Interviewer: The target is a DNA-binding phage protein from Gammaproteobacteria, possibly just one domain of it: MLKVIDVDLITDYNLALIFSDGFKGTVDLEDIFSTVESSSRFDKFALDTDGSLRWENITLTANKLRDLSVGQLSEASNLSSLEEIEAVIKSAAWESMQEGRPDILQAAIRGYVEKFGHQRVIAKAGIKSRTSAYRSLKPDTTPNFGTLVQLGRAVIELAGELSEK

The starting design is a 73-residue minibinder: QRLLAWFYYYLMSIREIMEAMGASSEDLEEIERLQEEYREARRRGDREAMRETARKMLRLANRVYREYRRRQQ

Co-folded model of the target and the binder:
Amino acid sequence: MLKVIDVDLITDYNLALIFSDGFKGTVDLEDIFSTVESSSRFDKFALDTDGSLRWENITLTANKLRDLSVGQLSEASNLSSLEEIEAVIKSAAWESMQEGRPDILQAAIRGYVEKFGHQRVIAKAGIKSRTSAYRSLKPDTTPNFGTLVQLGRAVIELAGELSEK
Amino acid sequence: QRLLAWFYYYLMSIREIMEAMGASSEDLEEIERLQEEYREARRRGDREAMRETARKMLRLANRVYREYRRRQQ
Repeated sequence: MLKVIDVDLITDYNLALIFSDGFKGTVDLEDIFSTVESSSRFDKFALDTDGSLRWENITLTANKLRDLSVGQLSEASNLSSLEEIEAVIKSAAWESMQEGRPDILQAAIRGYVEKFGHQRVIAKAGIKSRTSAYRSLKPDTTPNFGTLVQLGRAVIELAGELSEK
Repeated sequence: QRLLAWFYYYLMSIREIMEAMGASSEDLEEIERLQEEYREARRRGDREAMRETARKMLRLANRVYREYRRRQQ
């Protein structure tokens, strides 16, 4: 079932979205919200557990949001180069600090752990418990910072090993 | 005003997305100019210029997408 797994307000009525199938994109909701009385409260949205976005007076399903989104699947973007991966993780770490939101860094690391494979990254990181690593990557949880650092370092090391080929 | 970590790379990939949707040569040239403007603002740490340039890029990409959707009907 398609779900929104990450969301951020960019500007005006534009949201950045990541979907459960790896699709990343943006959506412009101006047309929908121009007809809703409480449009000044656009930034008051919540991500529901079923992957929909909920405002006070309207809920938009993941399928509806996907239909309106401009984007592409992550694998098509070829984000495997070491320089790109380092830049994404650096940016995510800084934005997490600027926004007071650890989930920004968590989401970036989760995406690469999924791309390289959970078992491979966890083994590279030296983490004994797969359950503990999965818990640190789970959305809607406060991640253990030490664990995120171990996973991020492992992702960077794996990316560097692949670039040497 | 707050950006996800992947958003920079999304903006640097937006030309290819627009091309796949049949964007005109003029729109592709415009997005390339905006991409360079965004990179320059990022290099100097100008967050306001980054936000404004991103707004222009998204508006252009969304117009191209809406035109694409109309052709698919």

Where do they meet?

Designer: The binder's first and third helices lie against target strands carrying Ile10, Ala16, Lys24 to Asp28 and Val70 to Gln72, and reach helical residues including Asp67, Val88 and Ala108. All structures and binding effects here come from computation, not measurement. Each step is compared with the reference, the best design so far.

Interviewer: Take the binder substitutions Tyr10→Met and Arg66→Ser. In helix 1, Tyr10 lies against target Gly25 and Thr26, hydrogen-bonding to Thr26 and the Val70 backbone. Arg66, in helix 3, has no regular partner.

Designer: The variant is a far poorer predicted binder, with no reliable placement. Methionine lacks tyrosine's ring and hydroxyl, a plausible cause, though neither substitution is isolated.

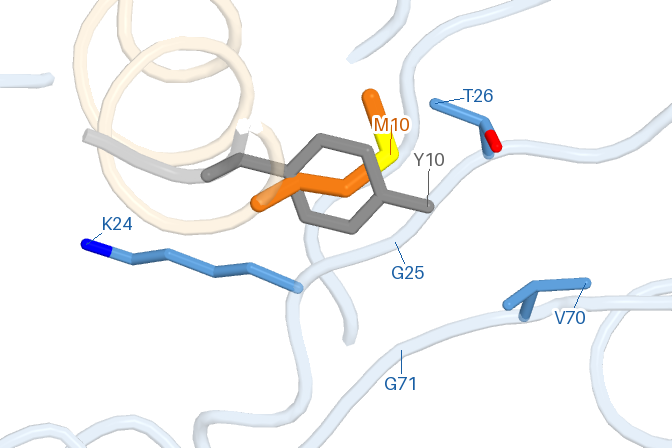
Tyr10→Met near target Gly25, Thr26 and Val70, with the old side chain gray, the new one orange and target residues blue. Dashes in these pictures mark polar contacts in a single prediction; the description keeps to bonds found in a majority of the models.

Interviewer: What about Arg2→Trp with Leu58→His? Arg2 forms a salt bridge with target Asp8, while Leu58, in helix 3, touches target Ile10, Asn14 and Thr26.

Designer: Together they are predicted to be very harmful, leaving the binding mode uncertain. Either losing the charge or putting a polar ring beside target Ile10 could be responsible.

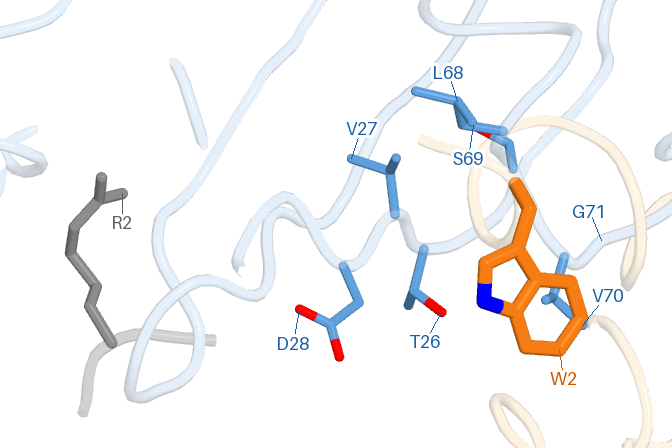
The Arg2→Trp substitution, with target Thr26 to Asp28 and Leu68 to Gly71 drawn.

Interviewer: And Tyr9→His with Ile17→Tyr? In helix 1, Tyr9 meets target Glu84 and Val88, and Ile17 meets target Gly71 and Gln72.

Designer: This is a much poorer predicted binder, without a dependable docked structure. Tyrosine may be too bulky at 17, but the effects can't be separated.

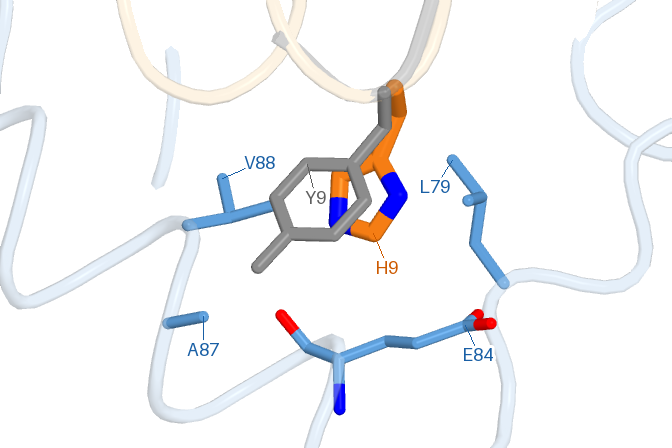
Tyr9→His near target Glu84, Ala87 and Val88.

Interviewer: What does Trp6→Tyr do? The tryptophan, in helix 1, covers target Ala16, Ile18, Lys24 and Gly25.

Designer: It is predicted to be harmful. Tyrosine keeps target Ile18 and Lys24 and reaches Val88, but loses Ala16 and Gly25. Binder Arg2 gains a salt bridge to target Asp6 and binder Arg42 a hydrogen bond to target Ser91, while binder Leu4 leaves target Asp8. A single ring probably covers the strands less well.

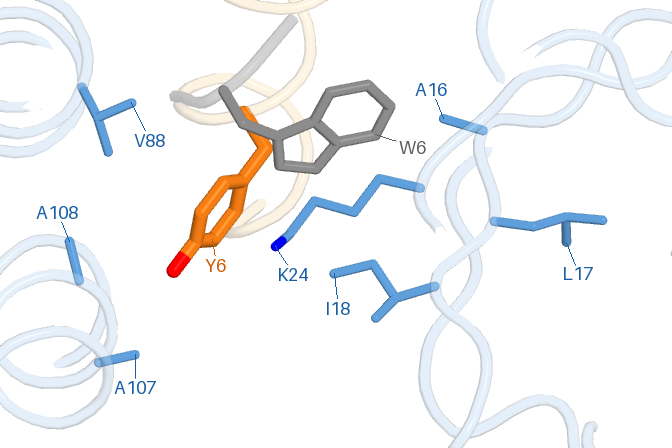
Trp6→Tyr among target Ala16, Ile18, Lys24 and Val88.

Interviewer: Suppose Trp6→Phe, at that same patch, comes with Ala5→Ser. Ala5 rests against target Ala108.

Designer: The result is a far poorer predicted binder that finds no convincing position. A smaller ring and a hydroxyl at a nonpolar contact could both contribute.

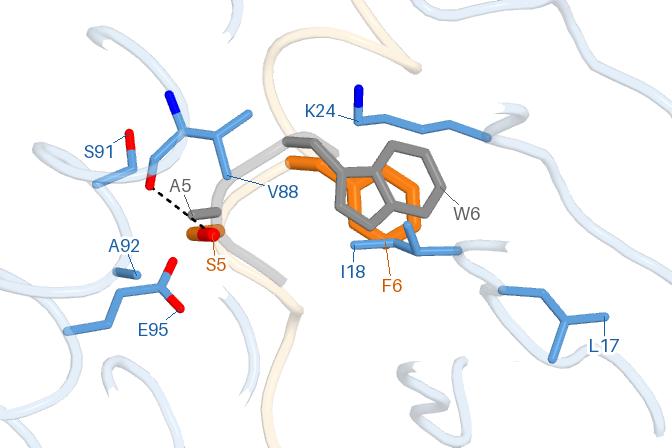
Trp6→Phe and Ala5→Ser, with target Ile18, Lys24 and Val88.

Interviewer: How about Tyr65→His and Arg69→Lys, in helix 3? Tyr65 touches target Leu68, Ser69 and Val70. Both binder residues hydrogen-bond to the target's Asp67 backbone, and Arg69 also forms a salt bridge with Asp67.

Designer: That gives a better predicted binder, which becomes the reference. His65 stays against target Leu68 and Val70 and hydrogen-bonds to the target's Ser69 backbone, while Lys69 keeps the salt bridge. The compact polar ring may suit this exposed backbone, although the credit belongs to the pair.

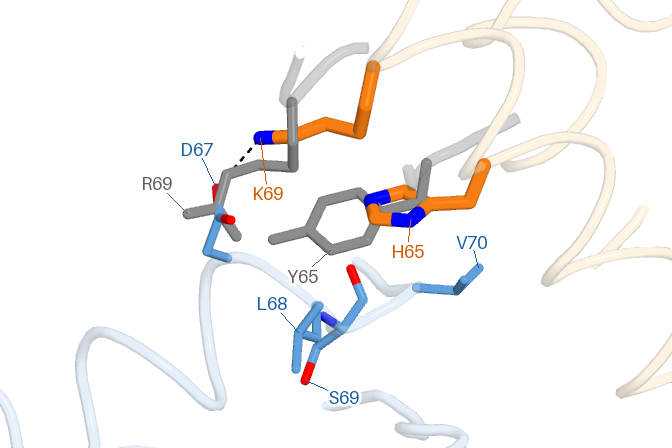
Tyr65→His and Arg69→Lys beside target Asp67 to Val70.

Interviewer: And Trp6→Phe alone, where tryptophan still spans target Ala16, Ile18, Lys24 and Gly25?

Designer: It makes a poorer predicted binder. Phenylalanine holds only target Ala16 and Lys24, though binder Arg2 gains a backbone hydrogen bond with target Asp8. As with tyrosine, one ring seems too small for the patch.

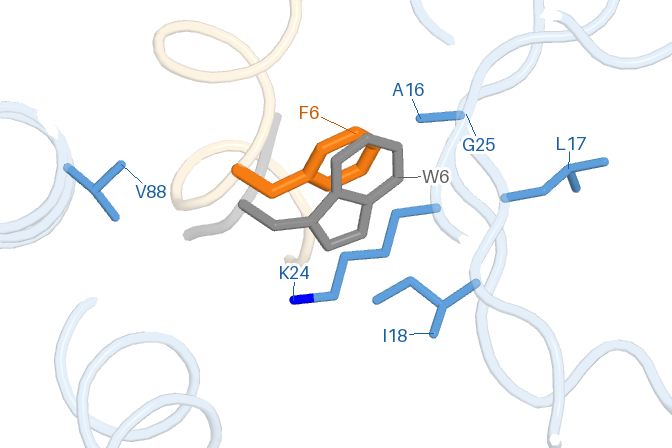
Trp6→Phe near target Ala16, Ile18, Lys24 and Gly25.

Interviewer: Consider Arg42→Thr with His65→Ile. In the reference, Arg42 of helix 2 hydrogen-bonds to target Ser91 and pairs with Glu95. His65 contacts target Leu68, Val70 and the Ser69 backbone.

Designer: The combination is predicted to be severely harmful, and no trustworthy complex emerges. Threonine lacks arginine's reach and charge, and isoleucine's side chain cannot hydrogen-bond, so either might matter.

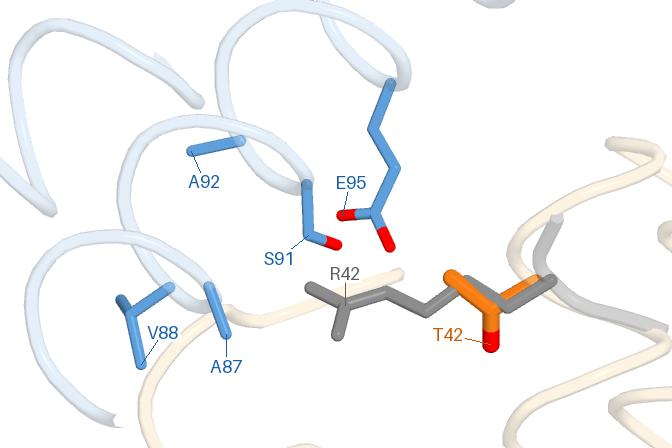
Arg42→Thr near target Ser91 and Glu95.

Interviewer: What happens with Trp6→Asp and Gly45→Leu? Trp6 covers the target patch around Ala16 and Lys24, and Gly45 sits in a binder loop without a lasting contact.

Designer: We get a much poorer predicted binder whose placement is unresolved. Aspartate likely leaves that largely nonpolar patch uncovered, and replacing glycine could also strain the loop.

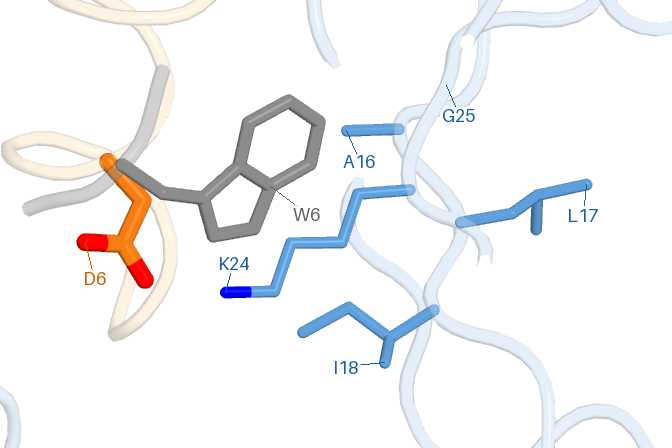
Trp6→Asp beside target Ala16, Ile18, Lys24 and Gly25.

Interviewer: And Phe7→Tyr with Tyr9→Trp? In this reference, helix 1 sets Phe7 against target Ile10 and Tyr9 against target Glu84.

Designer: The pair is predicted to be strongly harmful. Tyr7 still touches target Ile10, Trp9 shifts to target Val88, and binder His65 adds contact with target Ser69. These modest changes don't explain so large a loss.

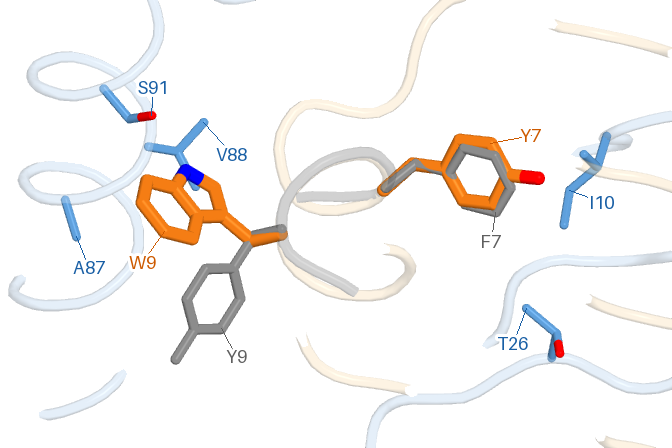
Tyr9→Trp and Phe7→Tyr, with target Ile10, Thr26 and Val88.

Interviewer: What about Ile17→His by itself, where isoleucine meets target Gly71 and Gln72?

Designer: That alone yields a far poorer predicted binder, with no credible docking. The spot seems to favor an aliphatic side chain over a polar ring, which would also fit the earlier tyrosine variant.

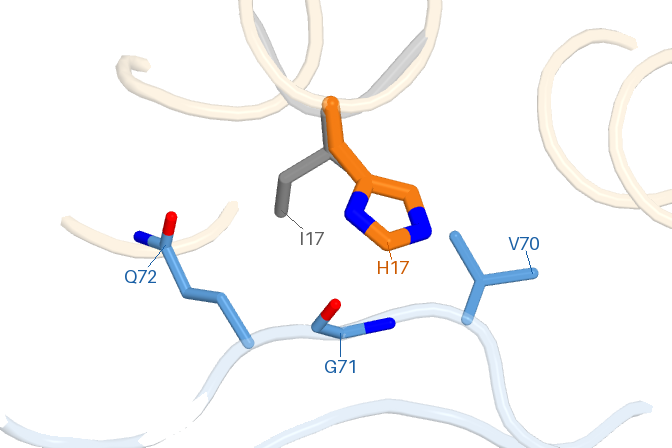
Ile17→His beside target Val70, Gly71 and Gln72.

Interviewer: Now combine Trp6→Phe with His65→Gln. Trp6 lies over target Ala16, Ile18, Lys24 and Gly25, and His65 along target Leu68 to Val70.

Designer: This is predicted to be very harmful, and the binder has no clear position. Phe6 alone costs less, so glutamine probably adds damage. It can hydrogen-bond, but lacks the flat ring shared by histidine and tyrosine.

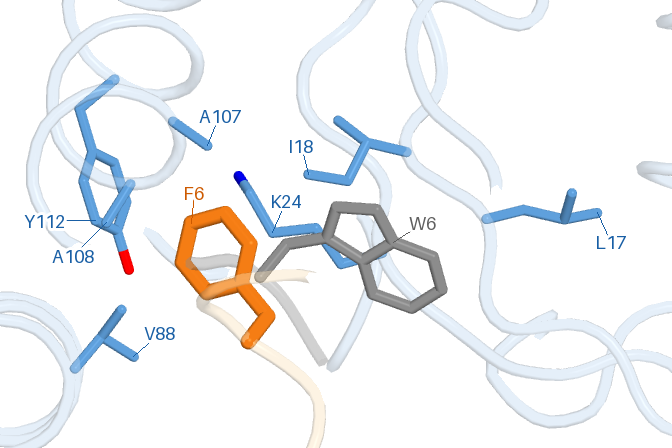
Trp6→Phe with target Ile18, Lys24, Val88 and Ala108.

Interviewer: How does Phe7→Trp fare on its own? The phenylalanine touches target Ile10.

Designer: It is a much poorer predicted binder. Yet tryptophan keeps target Ile10 and adds Thr26, and binder Leu4 reaches target Ala107. The contacts don't account for the loss, though the larger ring may fit awkwardly.

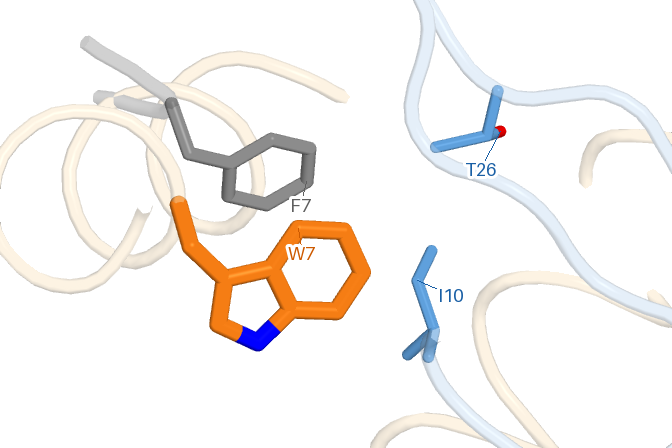
Phe7→Trp beside target Ile10 and Thr26.

Interviewer: Take Arg2→Phe with Ile17→Asn. Here Arg2 only grazes target Ala107, Arg110 and Glu114, while Ile17 rests on target Gly71 and Gln72.

Designer: They are predicted to be highly harmful, with no well-defined complex. Another polar residue at 17 is the likelier cause, given the histidine result, but Phe2 may contribute.

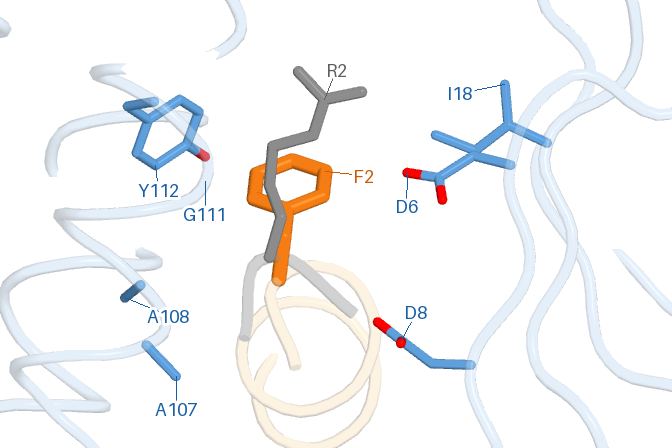
Arg2→Phe near target Asp6, Asp8, Ala107 and Ala108.

Interviewer: What does Asn62→His do? The asparagine, in helix 3, touches target Asp28.

Designer: It is predicted to be helpful, and the variant becomes the reference. Histidine hydrogen-bonds to both the side chain and backbone of target Thr26, and lies against Val27, Asp28 and Val70. Its ring probably fills space asparagine leaves open while satisfying the strand's polar groups.

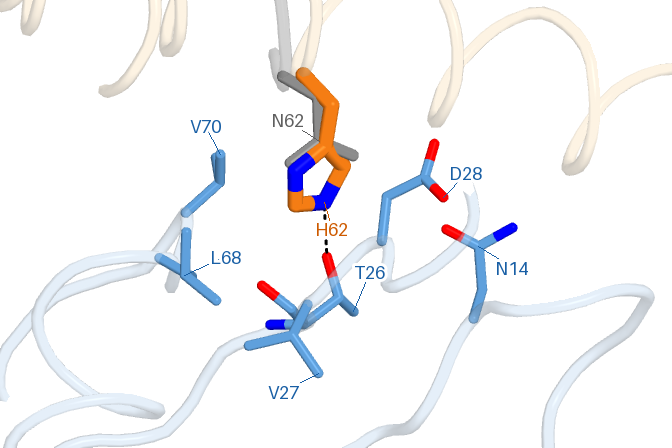
Asn62→His among target Thr26, Val27, Asp28 and Val70.

Interviewer: And Tyr9→Asp with Glu26→Ala? Tyr9 contacts target Glu84 and Val88, while the binder's Glu26, in helix 2, has no consistent partner.

Designer: The pair is predicted to be harmless but no improvement, so the reference stays. Neither new residue holds a contact. Binder Arg42, Arg47 and Arg55 also lose interactions with target Ser91, Glu99 and Asp12, respectively. Those links, and the ones from Tyr9, appear dispensable.

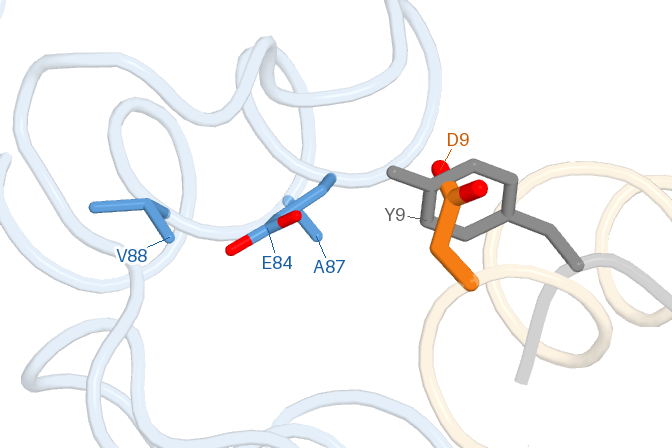
Tyr9→Asp near target Glu84, Ala87 and Val88.

Interviewer: What about Ile17→Leu, at the contact with target Gly71 and Gln72?

Designer: It is neither a better nor a poorer predicted binder, and isoleucine stays. Leucine keeps both contacts and adds target Val70. Similar size and hydrophobicity likely set it apart from histidine, tyrosine and asparagine.

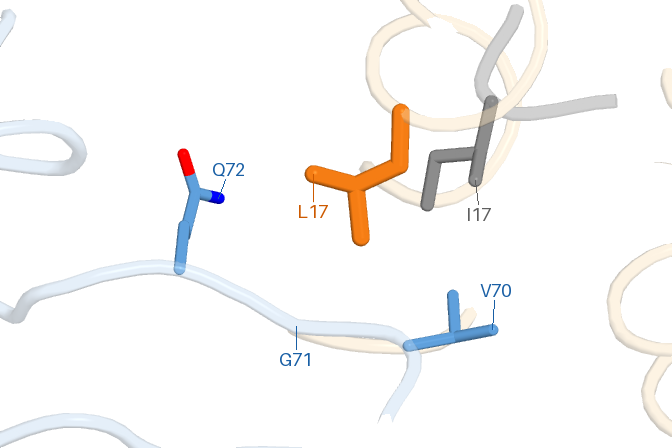
Ile17→Leu beside target Val70, Gly71 and Gln72.

Interviewer: And His62→Arg? The histidine hydrogen-bonds to target Thr26 and touches Val27, Asp28 and Val70.

Designer: This substitution is predicted to be harmful. Arginine forms a salt bridge with target Asp28, as binder Arg66 now does with target Asp31, but the bonds from 62 to Thr26 vanish. Binder Tyr10 loses its packing against target Val70, and binder Leu58 leaves target Ile10 and Thr26. Exposed charge pairs apparently can't replace that close fit.

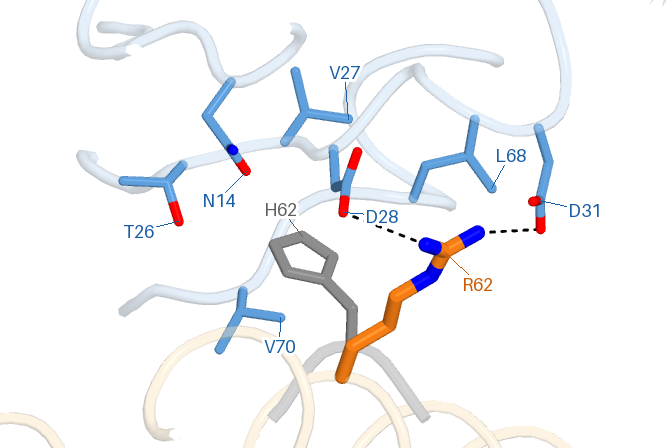
His62→Arg near target Thr26, Asp28, Asp31 and Val70.

Interviewer: Consider Tyr10→Leu with Leu58→Ile. Tyr10 touches target Gly25 and both packs against and hydrogen-bonds to Thr26 and Val70. Leu58 meets target Ile10, Asn14 and Thr26.

Designer: The variant is a poorer predicted binder. Ile58 keeps the same partners, but Leu10 retains only target Gly25. Binder Trp6, Arg42 and Arg55 lose contacts with target Gly25, Ser91 and Asp12, respectively. Losing tyrosine's ring and hydrogen bonds is the likelier cause, though it isn't isolated.

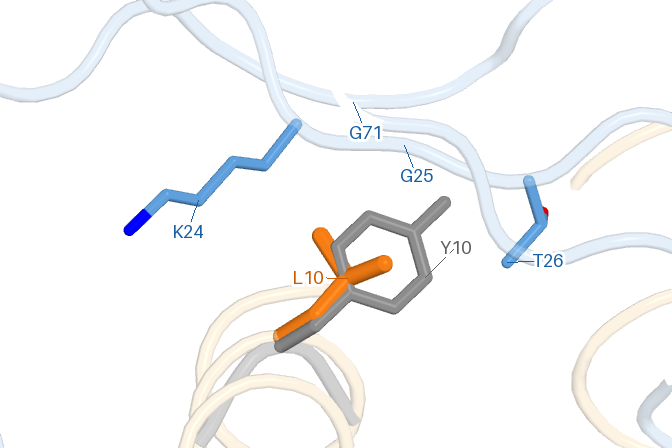
Tyr10→Leu beside target Lys24, Gly25, Thr26 and Gly71.

Interviewer: Which design comes out best overall?

Designer: The one carrying Asn62→His, Tyr65→His and Arg69→Lys. It is a far better predicted binder than the start, with a confidently modelled interface.

Its sequence is: QRLLAWFYYYLMSIREIMEAMGASSEDLEEIERLQEEYREARRRGDREAMRETARKMLRLAHRVHREYKRRQQ

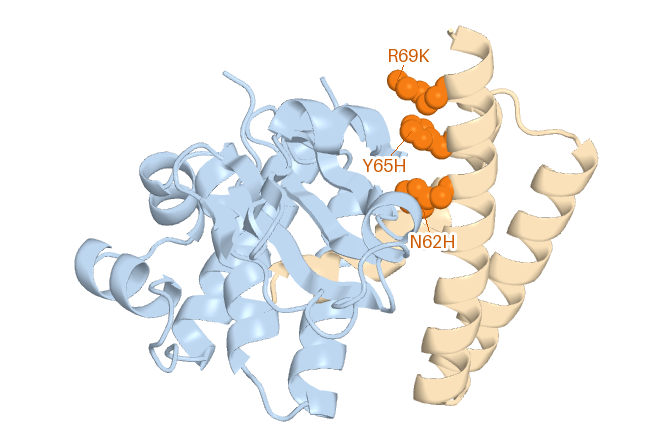
The whole final complex, with the target pale blue, the binder pale orange and side chains that differ from the start as orange spheres.

Interviewer: So what does this target want from a binder?

Designer: The predictions favor close coverage of its strands, with hydrogen bonds around Thr26 and Val70. On binder helix 1, that means tryptophan at 6 over target Ala16 and Lys24, phenylalanine at 7 against target Ile10, and isoleucine or leucine at 17 beside target Gly71. Tyrosine at 10 also looks important, although it only changes in pairs.

On helix 3, they favor histidine at 62 bonding to target Thr26 and, as a pair, histidine at 65 along target Leu68 to Val70 with lysine at 69 facing target Asp67. An aliphatic residue at 58 maintains the contact with target Ile10. Binder position 9 seems to need no contact at all.

They argue against smaller rings at 6, tryptophan at 7, polar or aromatic residues at 17, arginine at 62, and probably residues without a ring at 65. Extra contacts or salt bridges alone don't make a better predicted binder.